# Recognizing a mixed surface on a bacterial endonuclease domain

A surface that mixes aromatic rings with charged side chains makes competing demands on a binder. The rings offer hydrophobic area to cover, while the charged groups beside them are costly to strip of water unless they find polar partners. This was the problem posed by a site formed largely of β-strands on a bacterial putative restriction endonuclease domain-containing protein.

Target sequence: MTTTLKKWTYKDYLKLPDDKRYEIINGELLEVPAPTTTHQRIVGKLFRILSDFVESKELGEVFVSPVDVILSEDNVFQPDIVFVSKDRKEIIKERGIFGAPDLVIEVISPSTLKRDTEDKKKVYEKACVKELWLVFPGEKAVEVFFKKDKNYKVCSFGYENLSIRSCFLKGFELNLKEIF

Starting 72-residue minibinder: MSKEEIIENAKIIAKRFRRENPDAPKNAKDDIDLLVPIYEYVKEYAEDEDVEFSSVDLILIVIIMFRILKAQ

A model of the two together, with the target as the first chain:
């Protein structure tokens, strides 16, 4: 008989008190820190720009944190921004998004750096999130990863006043001055 | 890694990239068209040299390398 460490699941997540926000990353429960105003400003600008593009072309739906994304029983995330294509609207439920969004944006803070750039990135990749943006306010830089076959490949990179593009959302381009 | 180590790595990698691709910065028509190859080159360098760059260190190395290559 072996000792088994407790693994947090979505079932456990639903029983948590609602006075704090949490994520479950590979079975580990982690508290989501309160965002700074810098973080909120960037998320707000990204949400507005992305929503305008998506709505003008009727591509699907954009959500902004807080929103639950249930990738598996032991991976329950709250990404900053998610996009779900209209042909995949079935994963959108009242309680959250049950499956991999097509595009995810994470705005990095010092307290979540390793979590977002390493642990969650690997989970997004395995769950088949087609595109992942990592936004670095301190460096004024953005990495755009697009899933090629089984792995993320960098699709676009920019910093300061340069532009980046989406590989998933054809024709979507962003000058980084608009968000930094 | 320290700011000095990041800069030194960017210089070493930029010098190697320049040697292997002498006209690439001048021939690039778009910053997007140069930045992704530089990013990939730094990743390949890290793998080949068995060196691990954190995400922030990688980003800073790429940025500094790009500025070095564009200045010449």
């Amino acid at each position: 008989m072996t000792t088994t460490l407790k693994k947090w699941t979505y079932k456990d997540y639903l029983k948590l008190p609602d006075d704090k926000r949490y994520e479950i990353i590979n079975g580990e429960l982690l508290e989501v820190p309160a965002p700074t105003t810098t973080h909120q400003r960037i998320v707000g600008k990204l949400f507005r720009i992305l929503s305008d593009f998506v709505e003008s072309k009727e591509l699907g739906e954009v959500f902004v944190s807080p929103v639950d994304v249930i990738l598996s029983e032991d991976n329950v995330f709250q990404p900053d921004i998610v996009f779900v294509s209209k042909d995949r609207k079935e994963i959108i439920k009242e309680r959250g998004i049950f499956g991999a969004p097509d595009l995810v944006i994470e705005v990095i803070s010092p307290s979540t750096l390793k979590r977002d750039t390493e642990d969650k990135k690997k989970v997004y990749e395995k769950a088949c999130v087609k595109e992942l943006w990592l936004v670095f306010p301190g460096e004024k830089a953005v990495e755009v990863f697009f899933k090629k076959d089984k792995n993320y490949k960098v699709c676009s990179f920019g910093y300061e006043n340069l532009s980046i593009r989406s590989c998933f959302l054809k024709g979507f381009e962003l000058n980084l001055k608009e968000i930094f | 890694m320290s700011k000095e180590e990041i800069i030194e790595n960017a210089k070493i990698i930029a010098k190697r990239f320049r040697r292997e691709n002498p006209d690439a910065p001048k021939n690039a028509k778009d910053d997007i068209d140069l930045l992704v190859p530089i990013y990939e080159y730094v990743k390949e360098y890290a793998e080949d040299e068995d060196v691990e760059f954190s995400s922030v260190d990688l980003i800073l190395i790429v940025i500094i390398m790009f500025r070095i290559l564009k200045a010449q």

All structures and binding changes described here were computed, and none was measured.

The binder began with its second and third helices against the site. Helix 2 crossed target residues V154, S156, F157, L162 and R165 and reached E143. Helix 3 ran from target L113 and T117, past F136, E139 and F157, to Y159 and E160. Each mutant carried one substitution in the binder and was compared with the running best, initially the starting design.

## Mutant 1: I63L

I63L made predicted binding much weaker. Binder I63, in helix 3, lay against the target rings F157 and Y159. Leucine still touched both, although binder L60 lost contact with target E139. Moving the branch one carbon outward may have spoiled the fit, but the contacts did not explain so large a loss. Isoleucine was retained.

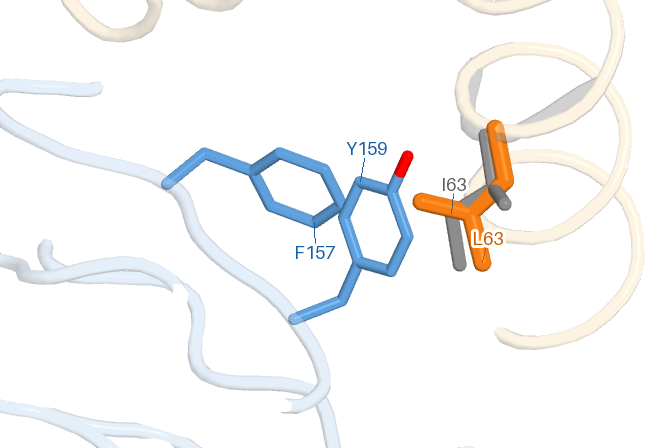
The I63L substitution beside target F157 and Y159, with the old side chain gray, the new one orange and target residues blue. Dashes in these pictures mark polar contacts in a single prediction; the text counts only contacts that most of the models share.

## Mutant 2: I59V

In the model, I59V left the binder about as sticky toward the target as before. Valine preserved this helix 3 position's contacts with target F136, E139, E143 and F157, and binder Y39 gained one with target F145. Isoleucine's extra carbon appeared dispensable, but the running best did not change.

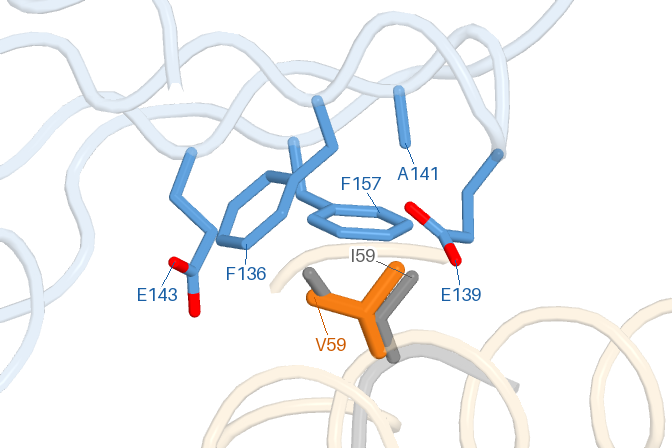
I59V among target F136, E139, E143 and F157.

## Mutant 3: Y39H

According to the prediction, Y39H made the binder no better or worse at holding the target. From helix 2, histidine reproduced tyrosine's hydrogen bond to target E143 and its contacts with V154 and F157, suggesting that either polar ring could serve. Elsewhere, binder S55 gained a hydrogen bond to target T117, while binder K43 came near the like-charged target K121. The substitution was set aside.

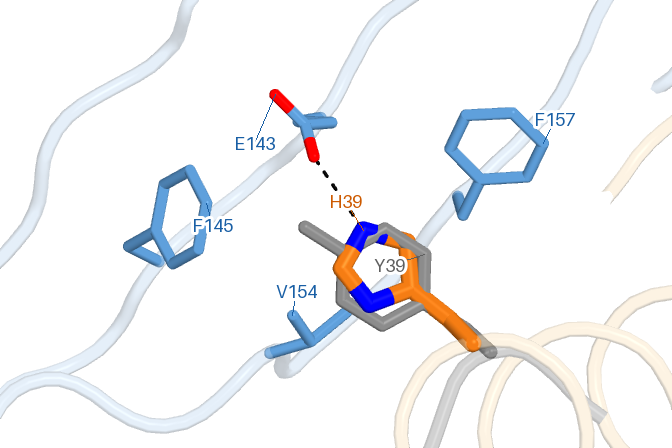
Y39H with target E143, F145, V154 and F157.

## Mutant 4: L35Y

Following L35Y, computed binding was sharply reduced. Binder L35, in helix 2, had rested on target F157. Tyrosine kept that contact, reached V154 and hydrogen-bonded to E143, while binder I32 picked up target S156. However, binder V36, Y39 and E40 lost their contacts with target S156, F157 and V154, respectively. The larger ring probably displaced its neighbours at a cost the hydrogen bond could not repay, and leucine stayed.

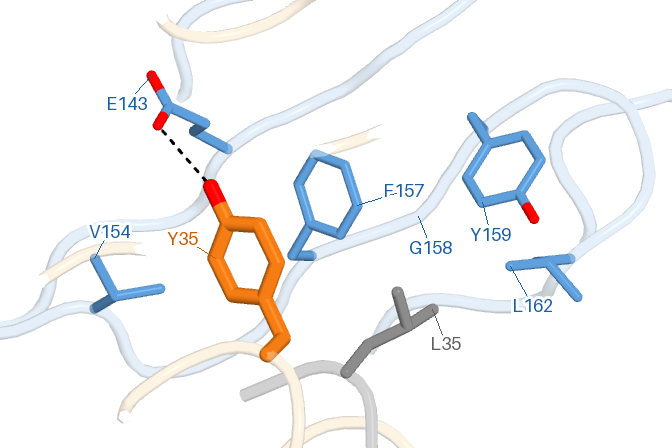
L35Y near target E143, V154, F157 and Y159.

## Mutant 5: V62Q

For the V62Q mutant, predicted affinity declined steeply. Glutamine, like valine, touched target F157 from helix 3, but it brought a polar amide there without finding a hydrogen-bond partner on the target. Binder V56 lost target F136 and binder I63 lost F157, although binder Y39 gained F145. A longer, polar side chain seemed to disrupt this hydrophobic cluster, and it was rejected.

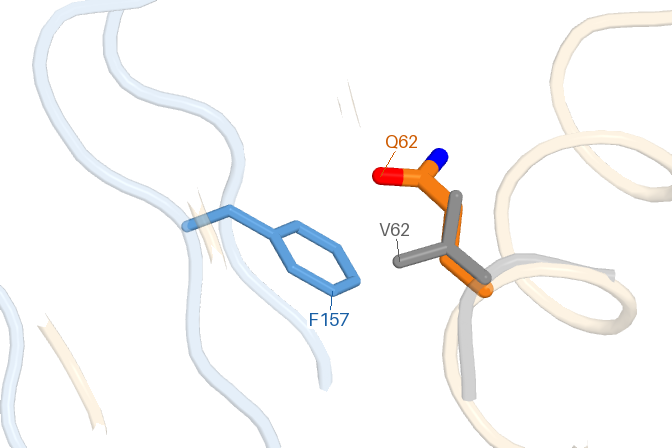
V62Q against target F157.

## Mutant 6: F66H

F66H was evaluated for its effect on binding, and the computed verdict was favorable. Phenylalanine in helix 3 had offered target Y159 only nonpolar contact. Histidine kept a ring against that tyrosine and added a hydrogen bond, a plausible source of the gain. Binder S55 also bonded to target T117, but that had happened with Y39H without net benefit. F66H became the running best and was carried forward.

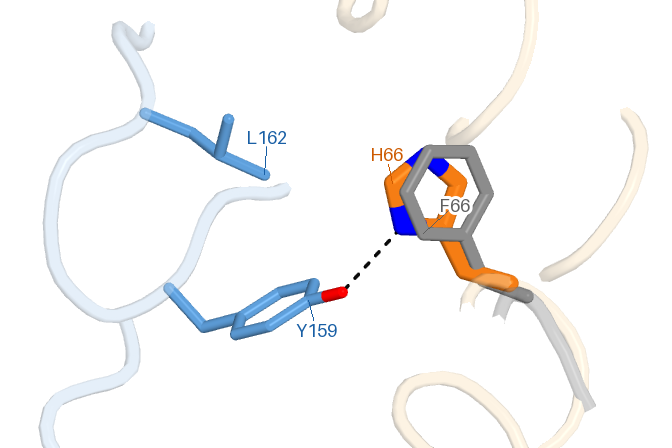
F66H beside target Y159 and L162.

## Mutant 7: I59V

With H66 in place, I59V made no real difference to predicted binding. Valine once more matched isoleucine's contacts with target F136, E139, E143 and F157. The agreement across both backgrounds suggested that a slightly smaller branched residue covered this patch adequately. I59 remained.

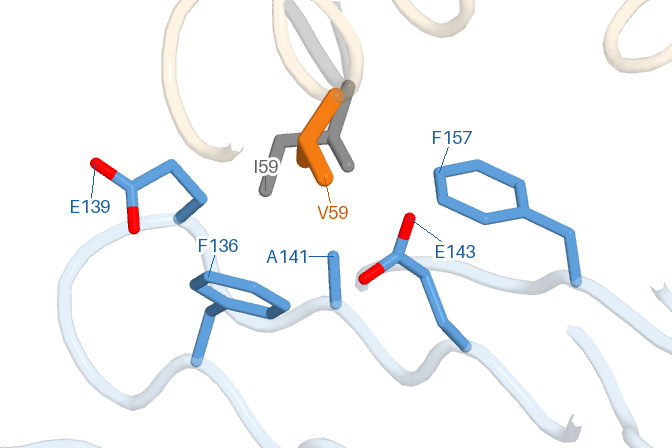
I59V in the H66 background, with target F136, E139, E143 and F157.

## Mutant 8: R67K

R67K rendered the modelled binder neither more nor less sticky. Arginine in helix 3 formed a salt bridge with E160 in a target loop. Lysine preserved it and also leaned against target Y159. Either positive group apparently suited the carboxylate, and arginine was kept.

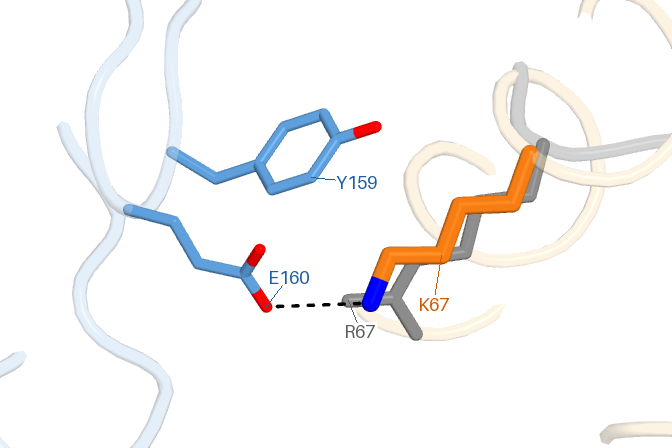
R67K near target Y159 and E160.

## Mutant 9: L60S

By the prediction, L60S left the binder's hold on the target about the same. Leucine in helix 3 had lain against target E139, which serine only grazed. Hydrophobic contact with this charged residue seemed to be worth little, which also made its loss an unlikely explanation for the I63L result. The running best stood.

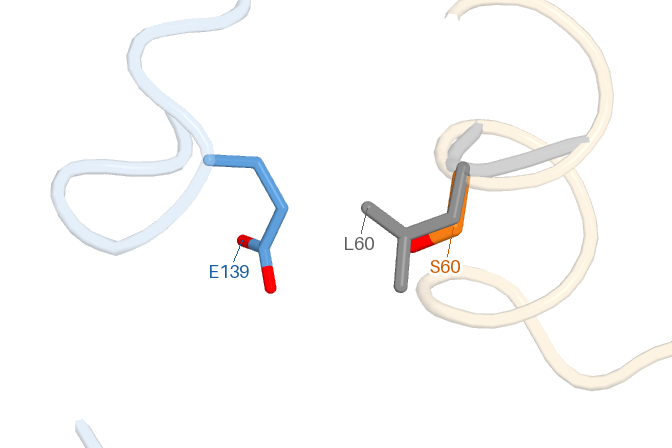
L60S beside target E139.

## Mutant 10: I63V

After I63V, computed binding was essentially unaltered. Valine maintained the contacts with target F157 and Y159 despite being a carbon smaller. Unlike leucine, it shares isoleucine's branch next to the backbone, so shape may have counted for more than volume. It was not adopted.

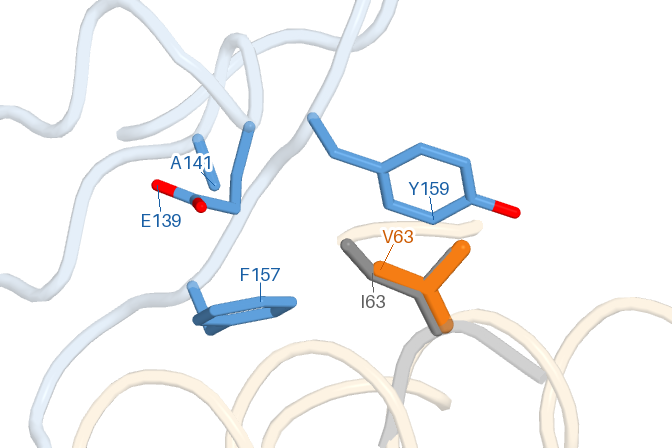
I63V with target E139, A141, F157 and Y159.

## Mutant 11: I32Y

The predicted affinity of the I32Y mutant held steady. In the running best, this helix 2 isoleucine touched target S163 and R165. Tyrosine kept only R165, and binder L35 lost a contact with target Y159. A ring can lie favorably along an arginine, which perhaps offset the losses. Isoleucine stayed.

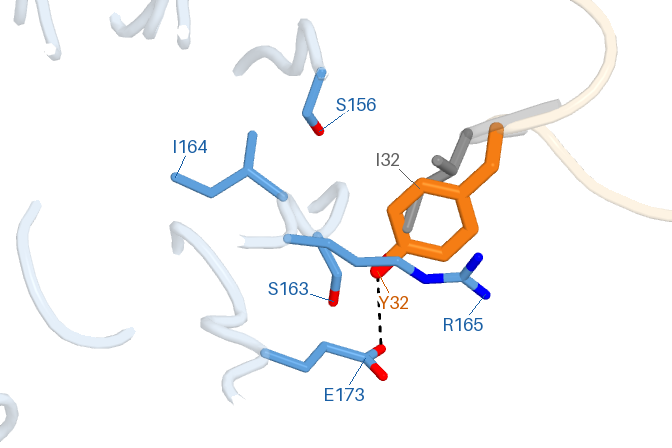
I32Y near target S163, R165 and E173.

## Mutant 12: L58Y

The computed effect of L58Y on binding was neutral. Leucine in helix 3 only brushed target E143, and tyrosine made no lasting contact with the target. Binder L35 again lost target Y159 without evident penalty. Position 58 appeared peripheral to recognition and was left as leucine.

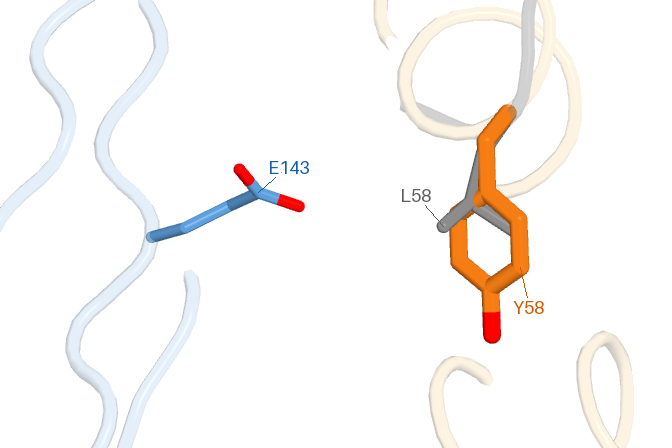
L58Y in the vicinity of target E143.

## Mutant 13: S55T

S55T made predicted binding neither stronger nor weaker. Serine in helix 3 touched and hydrogen-bonded to target T117. Threonine gave up the bond but kept the contact and reached target F136, while binder I32 gained target E173. Either the changes balanced or the bond contributed little, and serine was retained.

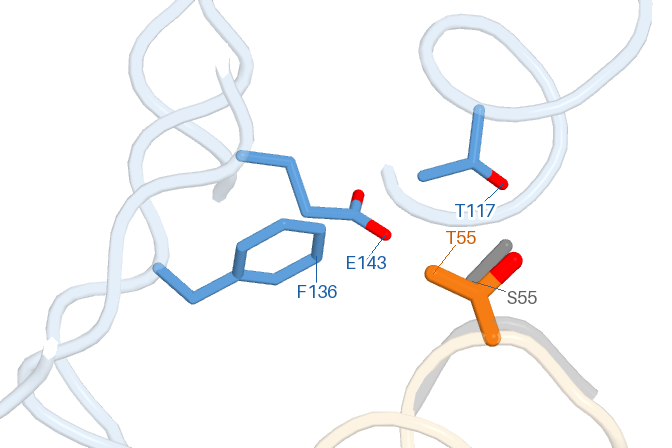
S55T with target T117, F136 and E143.

## Mutant 14: L60T

In the model, L60T left the binder just about as sticky as the running best. Threonine, like serine before it, reduced leucine's contact with target E139 to a glancing one. This reinforced the inference that position 60 did not need a large hydrophobic group. The substitution was not kept.

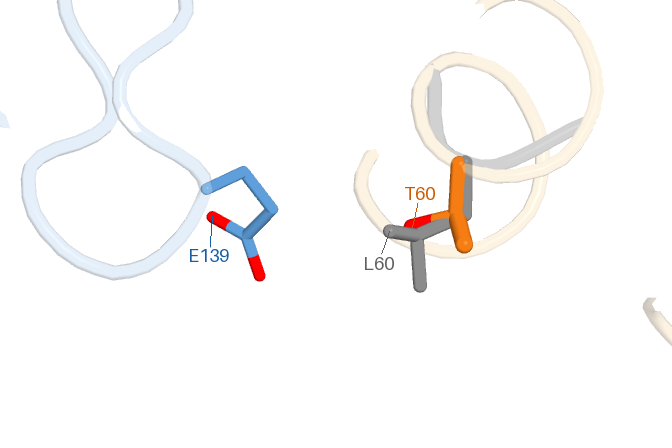
L60T next to target E139.

## Mutant 15: V36A

According to the calculation, V36A left the binder holding the target about equally well. Valine in helix 2 had rested on target S156, whereas alanine only skimmed V154, C155 and S156. Binder E40 gained a hydrogen bond to the backbone of target V154, and binder I32 reached target E173. These may have compensated for the smaller side chain, but the running best was unchanged.

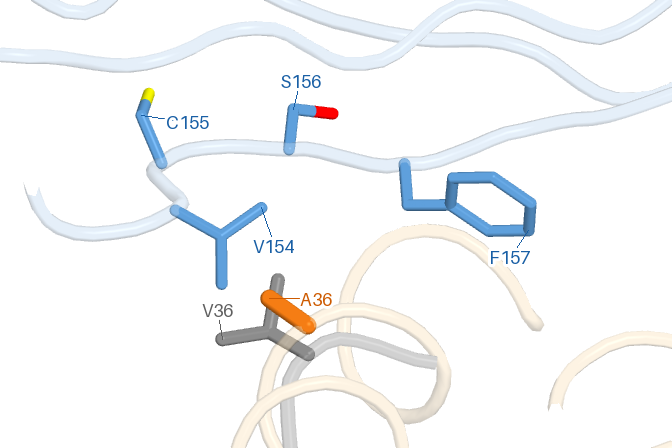
V36A facing target V154, C155, S156 and F157.

## Mutant 16: I63M

Following I63M, modelled binding stayed at about the same level. Methionine preserved the contacts with target F157 and Y159, and binder I32 gained target E173. Since methionine is unbranched, a branch near the backbone could not be essential. Its flexible chain may have adapted where leucine's forked end could not, although leucine was tested before F66H was introduced. I63 remained.

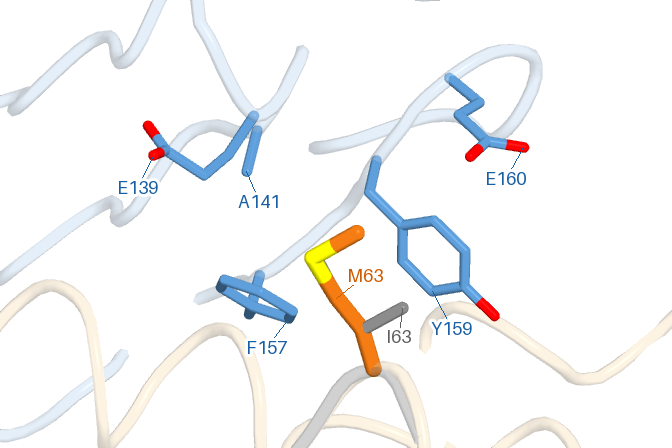
I63M among target E139, F157, Y159 and E160.

## Mutant 17: K11E

For K11E, predicted affinity showed no real change. Neither lysine nor glutamate at this helix 1 position made sustained contact with the target, so the reversed charge presumably lay too far away to matter. Lysine was kept.

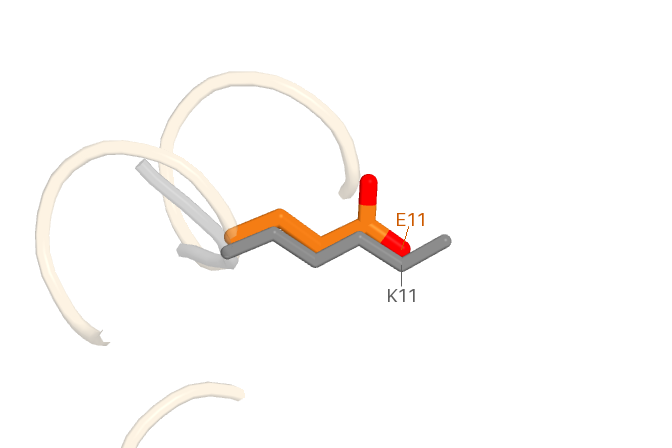
K11E, with no target residue close enough to be drawn.

## Mutant 18: P25V

P25V was judged favorable for binding in the computation. Position 25 lay in the loop between helices 1 and 2, where neither proline nor valine engaged the target. Binder I32 gained target E173 and binder V36 lost target S156, but similar shifts had accompanied neutral mutants, so the contacts did not explain the gain. Removing proline's backbone constraint may have helped helix 2 settle. The substitution was kept.

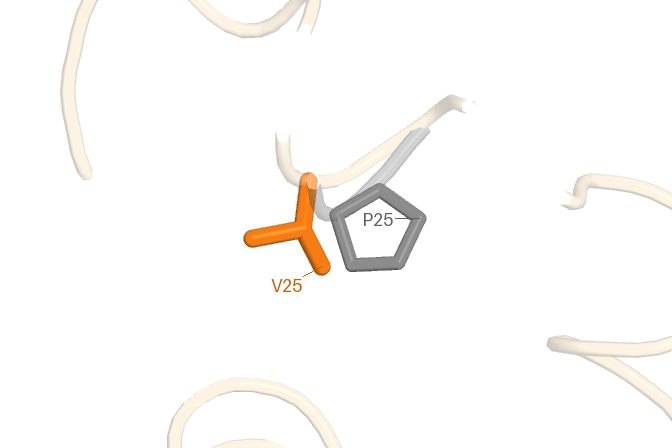
P25V, with no target residue near enough to appear.

## The final design

The best design overall combined F66H and P25V. It was predicted to bind far better than the starting design, and its interface was modelled with confidence. That interface also included a salt bridge between binder D33 and target R165.

Final sequence: MSKEEIIENAKIIAKRFRRENPDAVKNAKDDIDLLVPIYEYVKEYAEDEDVEFSSVDLILIVIIMHRILKAQ

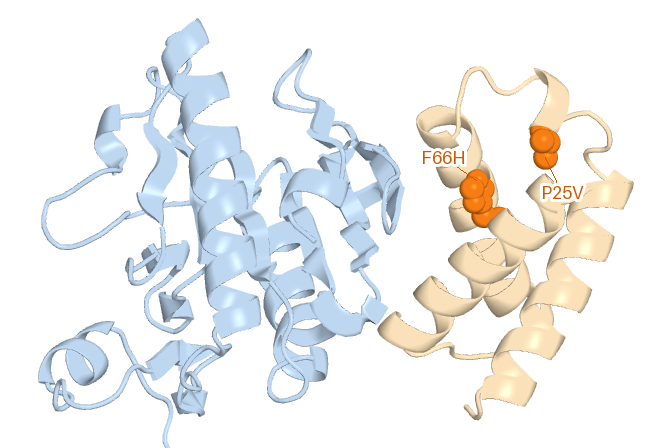
The final complex, with the target pale blue, the binder pale orange and the F66H and P25V side chains as orange spheres.

## What this target asks of a binder

The predictions favored a closely fitted aliphatic cluster around target F157, formed by binder positions 35, 59, 62 and 63. Leucine suited 35 and valine 62. Isoleucine or valine served at 59, and either of these or methionine at 63. The substitutions to avoid all lay in this cluster: a bulky tyrosine at 35, a polar glutamine at 62 and, at least in the starting background, leucine at 63.

Around the cluster, the models favored polar groups matched to their partners. Histidine was preferred to phenylalanine at 66, where it could both touch and hydrogen-bond to target Y159. Tyrosine or histidine at 39 satisfied target E143, and arginine or lysine at 67 paired with target E160.

Binder positions 11, 32, 36, 55, 58 and 60 tolerated the substitutions tried, while the contacts made by D31, D33, E40 and V56 were never tested directly. Away from the interface, the predictions favored valine over proline at 25, for reasons that remained uncertain.